Designing a nanobody against ribosomal protein S8

The target is 30S ribosomal protein S8 from the DPANN group: MDTLANSLNSLKIAEKMKKKNTAIKPASKLLGAVLNIFKEEGYIQGFDAKPESNEYVVSLKGSINECGAIKPRFAVKKDAWERYELRYLPAREIGTLVVATSQGLMPHEKAKEKGLGGRLICFIY

The starting nanobody, numbered sequentially along its chain: QVQLQESGGGLVQPGGSLRLSCAASGDIFSIGRMGWYRQSPGKQRELVATINSAGNTYHVYSVKGRFTISRENAKNAWYLQMNSLKPEDTGVYYCHAVMLDLGDSWGQGTQVTVSS

Backbone model:
Amino acid sequence: MDTLANSLNSLKIAEKMKKKNTAIKPASKLLGAVLNIFKEEGYIQGFDAKPESNEYVVSLKGSINECGAIKPRFAVKKDAWERYELRYLPAREIGTLVVATSQGLMPHEKAKEKGLGGRLICFIY
Amino acid sequence: QVQLQESGGGLVQPGGSLRLSCAASGDIFSIGRMGWYRQSPGKQRELVATINSAGNTYHVYSVKGRFTISRENAKNAWYLQMNSLKPEDTGVYYCHAVMLDLGDSWGQGTQVTVSS
């Protein structure tokens, strides 16, 4: 069972139900890093940690069409990003792949700018 | 190579409906994603909707709920069902194919005019 996959599915369902916020657990460093990227990329309003209940409360703004974990976490060379954009994103310049690189978790466009490869974690658009 | 031919455009009153069709021929099994784009006079071509080979669809916000992209595998055809049409939807609609590792193909376009 992949807890990131379950968390992202819950986020997607809450957005489709037009909720203003949703609680997602368990809170993890990985989930927190992913949510921060979603905020910076404009897909969520923000999120707050609730340590007592081991959860994040995510504030939604209606900007998510789809999101999900990518399995397996494919290793992508620094010059091979377009193949995975075509596979997971709906069009050029729309959507974000979240990738784990030697310099941390980041959007794939930032990895491209830095000349990095990495492992695919999830997608959102 | 893939060749695309659009049809189904025309003149329609606001609130009306049209169904655009895109027939594909050639190496159709290389198609990874199909899309509809549109271009209004004096503006750049813009995305309307996409569908990938697995059937996952995406519609831009301005048409979501009104337009539906679909595929009929038996006919190698893709469709854009357009309901509740508005004058802002006027433009030339292009079918677009992205082939894995082989680049893009575009249709010739079909005119859609929504006039009050």

All structures and outcomes described here are model predictions, not experimental results.

Should the binder's R be swapped to G at position 33, in CDR1, predicted recognition of the target deteriorates sharply. R33 hydrogen-bonds to the backbone of target L86, L89 and P90 and lies against L86, P90 and A91. Glycine has no side chain to do either job, which probably explains why no reliable pose emerges. The starting sequence remains the working design.

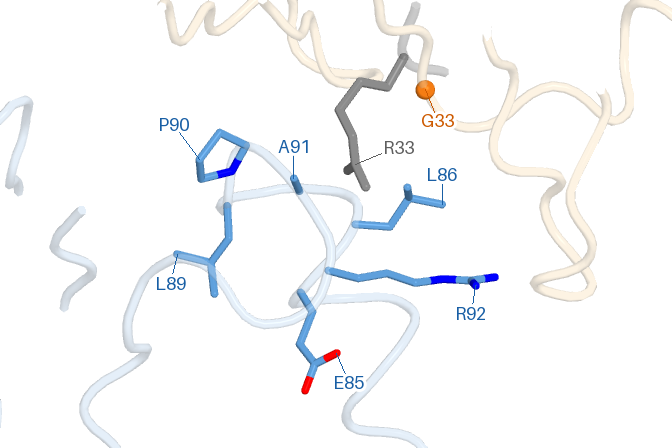
R to G at position 33 near target L86, L89 and P90, with the old side chain gray, the new one orange and target residues blue. Dashes in these pictures mark polar contacts in a single prediction; the text goes by what most predictions agree on, which may be fewer bonds.

Here R to E at position 33, with T to F at position 50 in CDR2, greatly lowers predicted binding. Glutamate cannot donate arginine's hydrogen bonds, and phenylalanine cannot make the one from T50 to the backbone of target P90. Either loss could leave the pose as uncertain as it is, and neither swap is kept.

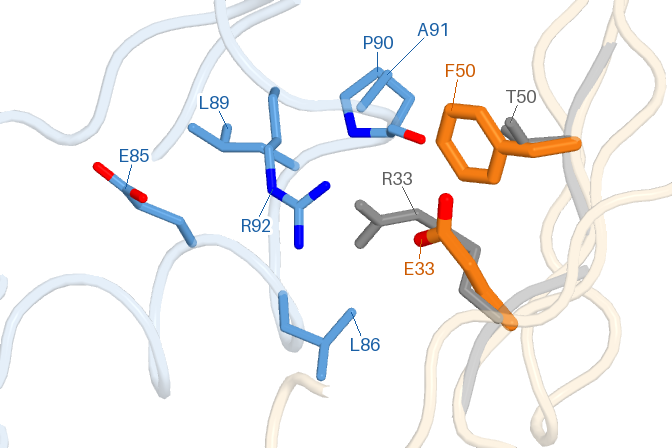
R to E at position 33 and T to F at position 50, overlaid on the earlier pose near target L86, P90 and A91.

According to the structural model, Y to F at position 58 in CDR2 increases binding. Both rings rest against target N65, P90, I94 and Y125, so the contacts do not explain the gain. Shedding a hydroxyl may suit this largely nonpolar patch. F58 enters the working design.

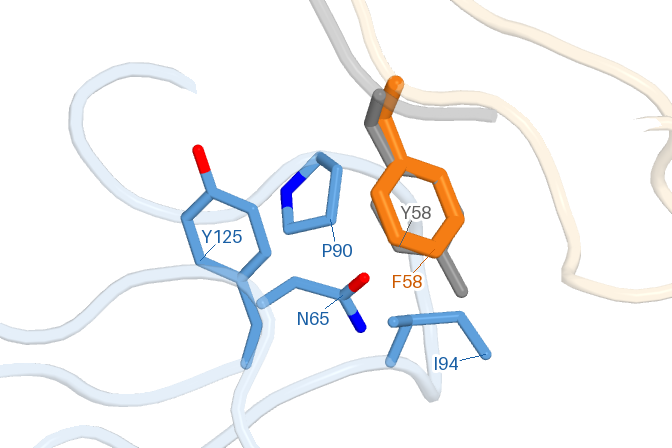
Y to F at position 58 beside target N65, P90, I94 and Y125.

Predicted binding after F to P at position 58 and L to Y at position 102, in CDR3, deteriorates severely. Proline removes the ring and constrains the backbone, while tyrosine replaces a leucine that touches target E82 and L86. With no dependable pose to separate these effects, both swaps are dropped.

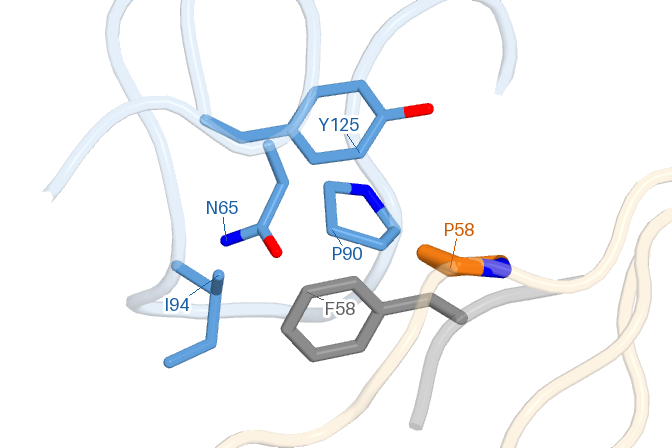
F to P at position 58, overlaid on the earlier pose near target N65, P90, I94 and Y125.

Should L be swapped to W at position 100 in CDR3, recognition is expected to continue essentially unaltered. Leucine only grazes target L86, whereas tryptophan settles against it, and binder L47 picks up target A91. The extra contact brings no clear benefit, so L100 stays.

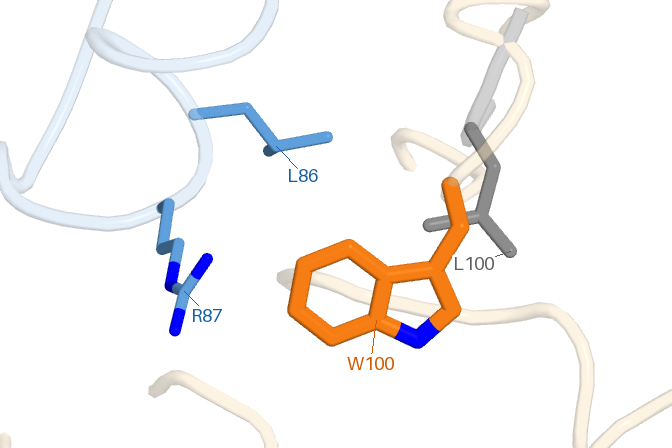
L to W at position 100 beside target L86 and R87.

Here V to L at position 98 in CDR3 lowers modelled binding steeply. Valine sits against target L86, and with leucine the model cannot place the binder with confidence. Both are nonpolar, which suggests that the space favors valine's shorter shape. V98 is retained.

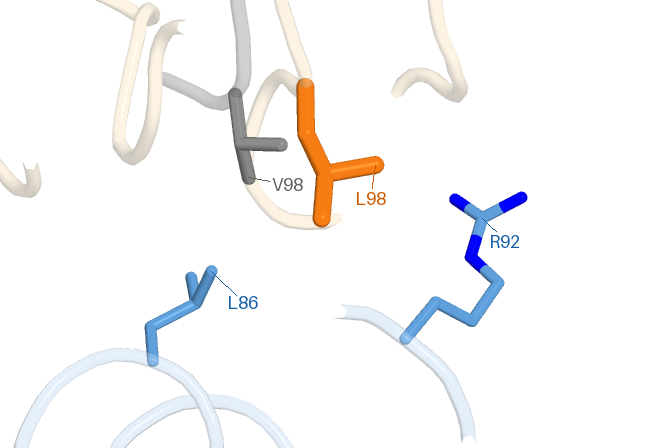
V to L at position 98 near target L86 and R92.

According to the model, T to I at position 50 with L to H at position 102 greatly decreases binding, leaving no trustworthy pose. Isoleucine lacks the hydroxyl that bonds to target P90, and histidine puts a polar ring where leucine meets target E82 and L86. Either could be responsible, and both are discarded.

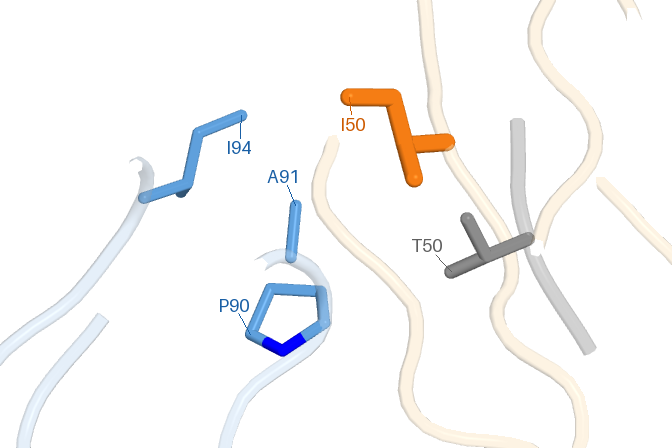
T to I at position 50 near target P90, A91 and I94.

Computed binding after F to L at position 58 deteriorates drastically, and the pose becomes uncertain. Leucine is still hydrophobic, so the target patch of N65, P90, I94 and Y125 appears to need the flat face shared by phenylalanine and tyrosine. F58 remains.

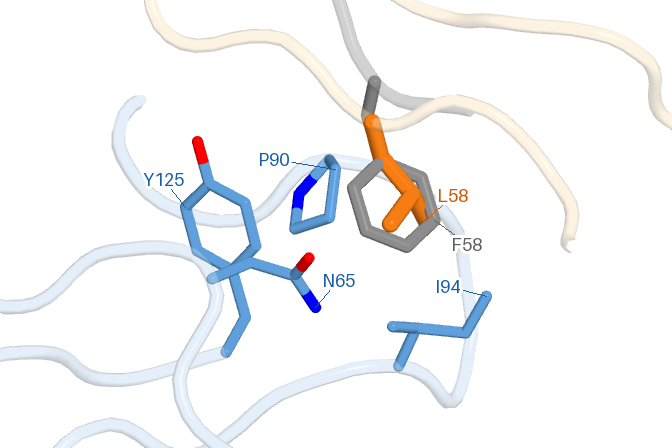
F to L at position 58 beside target N65, P90, I94 and Y125.

Should T be swapped to S at position 50, predicted recognition falls a long way. Serine preserves the hydrogen bond to target P90 but no longer packs against it. In CDR3, L102 leaves target E82 and L86, while L100 gains target R83 and L86. Threonine's methyl group thus seems to matter even with the hydroxyl intact, and T50 stays.

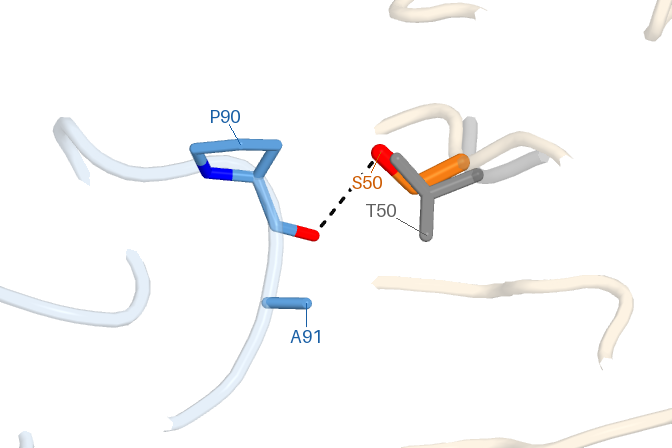
T to S at position 50 beside target P90 and A91.

Here F to W at position 58, with D to K at position 104 in CDR3, lowers predicted binding. Tryptophan keeps target P90, I94 and Y125 but loses N65. The charge reversal trades a salt bridge to target R92 for one to E82. The cost cannot be assigned to either swap, and neither is adopted.

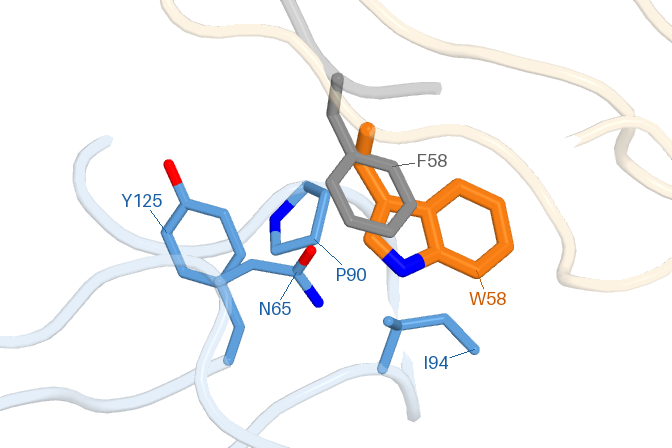
F to W at position 58 beside target N65, P90, I94 and Y125.

According to the model, R to K at position 33 with L to P at position 100 decreases binding severely, and no credible pose forms. Lysine keeps the charge but lacks the broad guanidinium group that bridges the backbone of target L89 and P90. Proline displaces little contact but could distort CDR3, so the cause is ambiguous. The working design is unchanged.

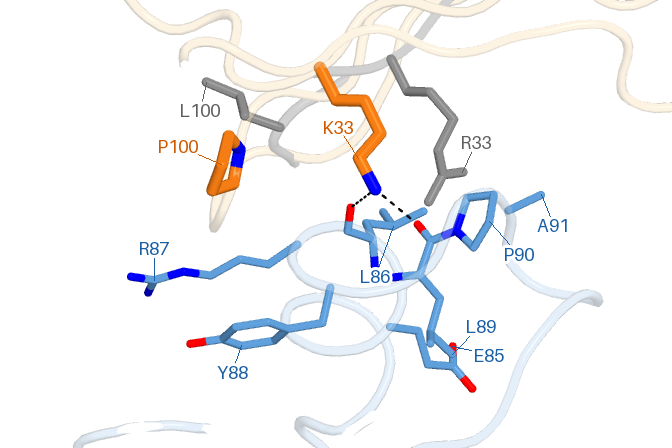
R to K at position 33 and L to P at position 100 near target L86, L89 and P90.

Modelled binding after N to L at position 56 in CDR2 improves. Asparagine has no stable partner, while leucine reaches target F123 and Y125, whose rings plausibly suit a nonpolar neighbor. Binder N52 also gains packing against target R87 and hydrogen bonds to the backbone of R87 and Y88, although binder L102 lets go of target E82 and L86. L56 joins F58 in the working design.

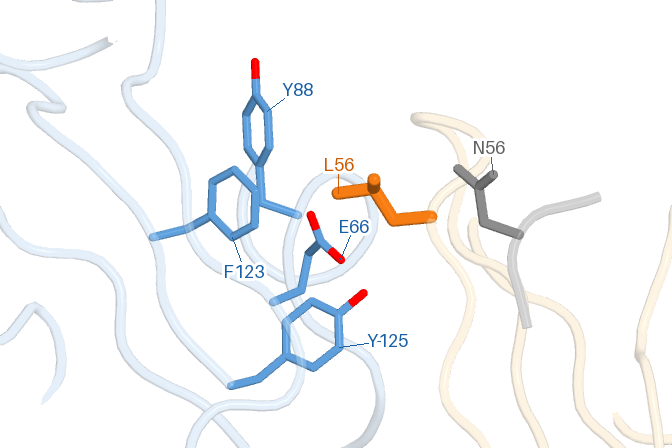
N to L at position 56 near target E66, Y88, F123 and Y125.

Should G be swapped to A at position 32 in CDR1 and R to I at position 33, recognition is predicted to deteriorate greatly. Alanine makes firmer contact with target L86, but isoleucine retains only L86 and P90, losing A91 and the backbone hydrogen bonds to E85, L89 and P90. Binder N52 also loses much of its hold on target R87 and Y88. The missing arginine is a likely cause, though it is not isolated here. Both swaps are set aside.

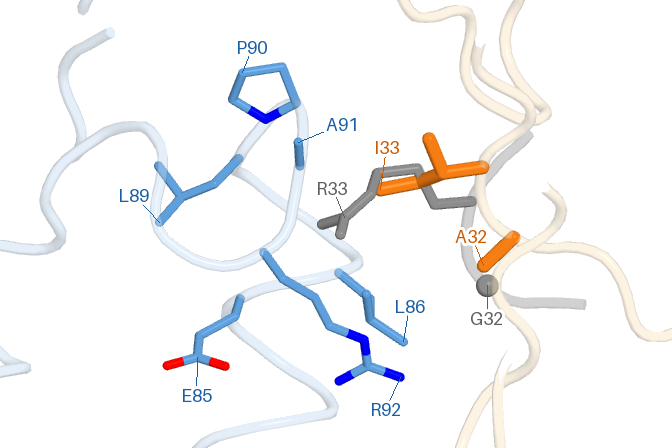
G to A at position 32 and R to I at position 33 near target E85, L86, L89 and P90.

Here N to A at position 52 and L to F at position 56, both in CDR2, raise predicted binding. Alanine gives up the hydrogen bonds to target R87 and Y88 and touches only Y88. Phenylalanine keeps target F123 and Y125 and adds E66 and Y88. The wider ring may fill this aromatic patch better, but the credit belongs to the pair, and both enter the working design.

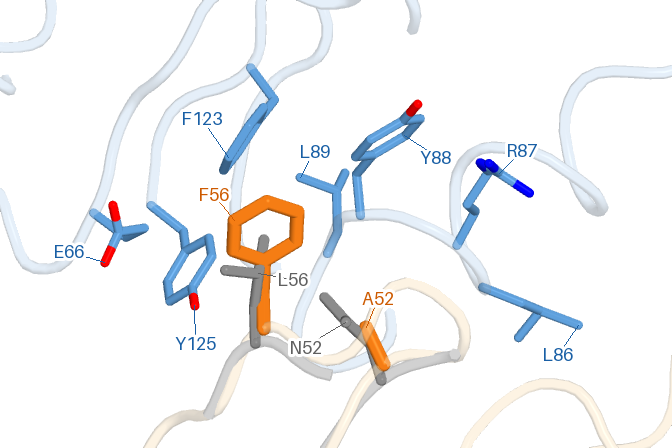
N to A at position 52 and L to F at position 56 near target E66, R87, Y88, F123 and Y125.

According to the model, R to W at position 33 with A to W at position 54, in CDR2, decreases binding sharply. W33 touches more of the target but loses the hydrogen bond to E85. W54 exchanges a backbone hydrogen bond with target R87 for a bond to Y125. The binder shifts, and its T50 loses target P90. The added bulk apparently displaces a better arrangement, so neither swap is kept.

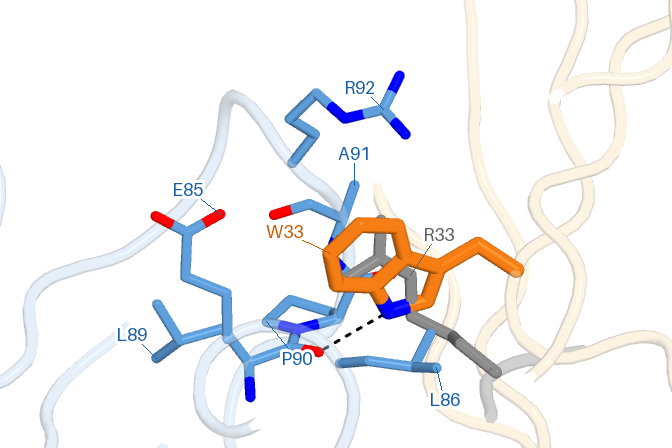
R to W at position 33 near target E85, L86, L89, P90, A91 and R92.

Predicted binding after G to I at position 32 deteriorates greatly, with no convincing pose. Glycine only brushes target L86, so lost contact is a poor explanation. A branched side chain may crowd the site or disfavor the CDR1 conformation. G32 stays.

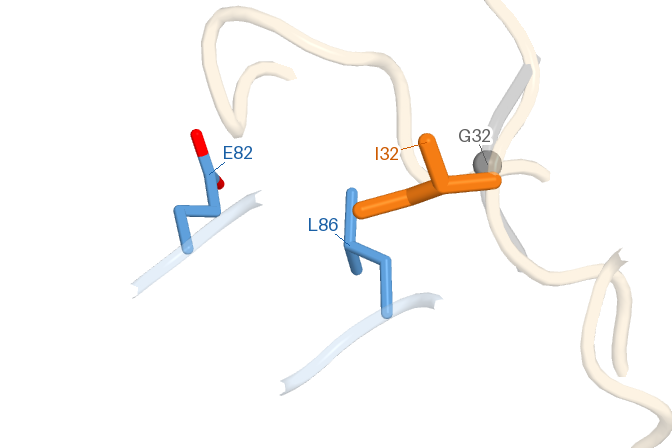
G to I at position 32, overlaid on the earlier pose near target E82 and L86.

The best design carries N to A at position 52, N to F at position 56 and Y to F at position 58. It has a confidently modelled interface and is predicted to bind far better than the start.

Its sequence: QVQLQESGGGLVQPGGSLRLSCAASGDIFSIGRMGWYRQSPGKQRELVATIASAGFTFHVYSVKGRFTISRENAKNAWYLQMNSLKPEDTGVYYCHAVMLDLGDSWGQGTQVTVSS

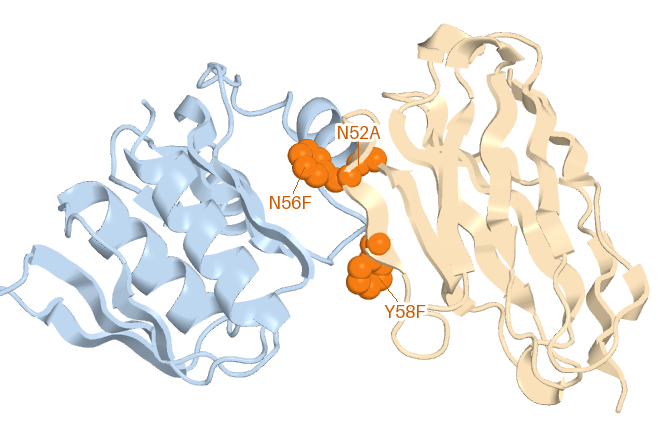
The final complex, with the target pale blue, the binder pale orange and side chains that differ from the start as orange spheres.

The predictions favor a binder that grips the target backbone from E85 to P90 and covers the nonpolar surface beside it. Binder R33 supplies hydrogen bonds there, and T50 offers both a hydroxyl and a methyl to target P90. The backbone of binder S53, A54 and T57 bonds to target L86, R87 and Y125, respectively. Phenylalanine suits position 58, against target N65, P90 and Y125. Position 56 favors a nonpolar side chain against target F123 and Y125, with phenylalanine doing best in combination with A52. In CDR3, compact V98 meets target L86 and acidic D104 pairs with target R92, while position 100 accepts leucine or tryptophan.

The models argue against replacing R33 or T50, losing the ring at position 58, lengthening V98 or putting a bulky residue at position 32. They also show that extra contact alone need not improve predicted binding.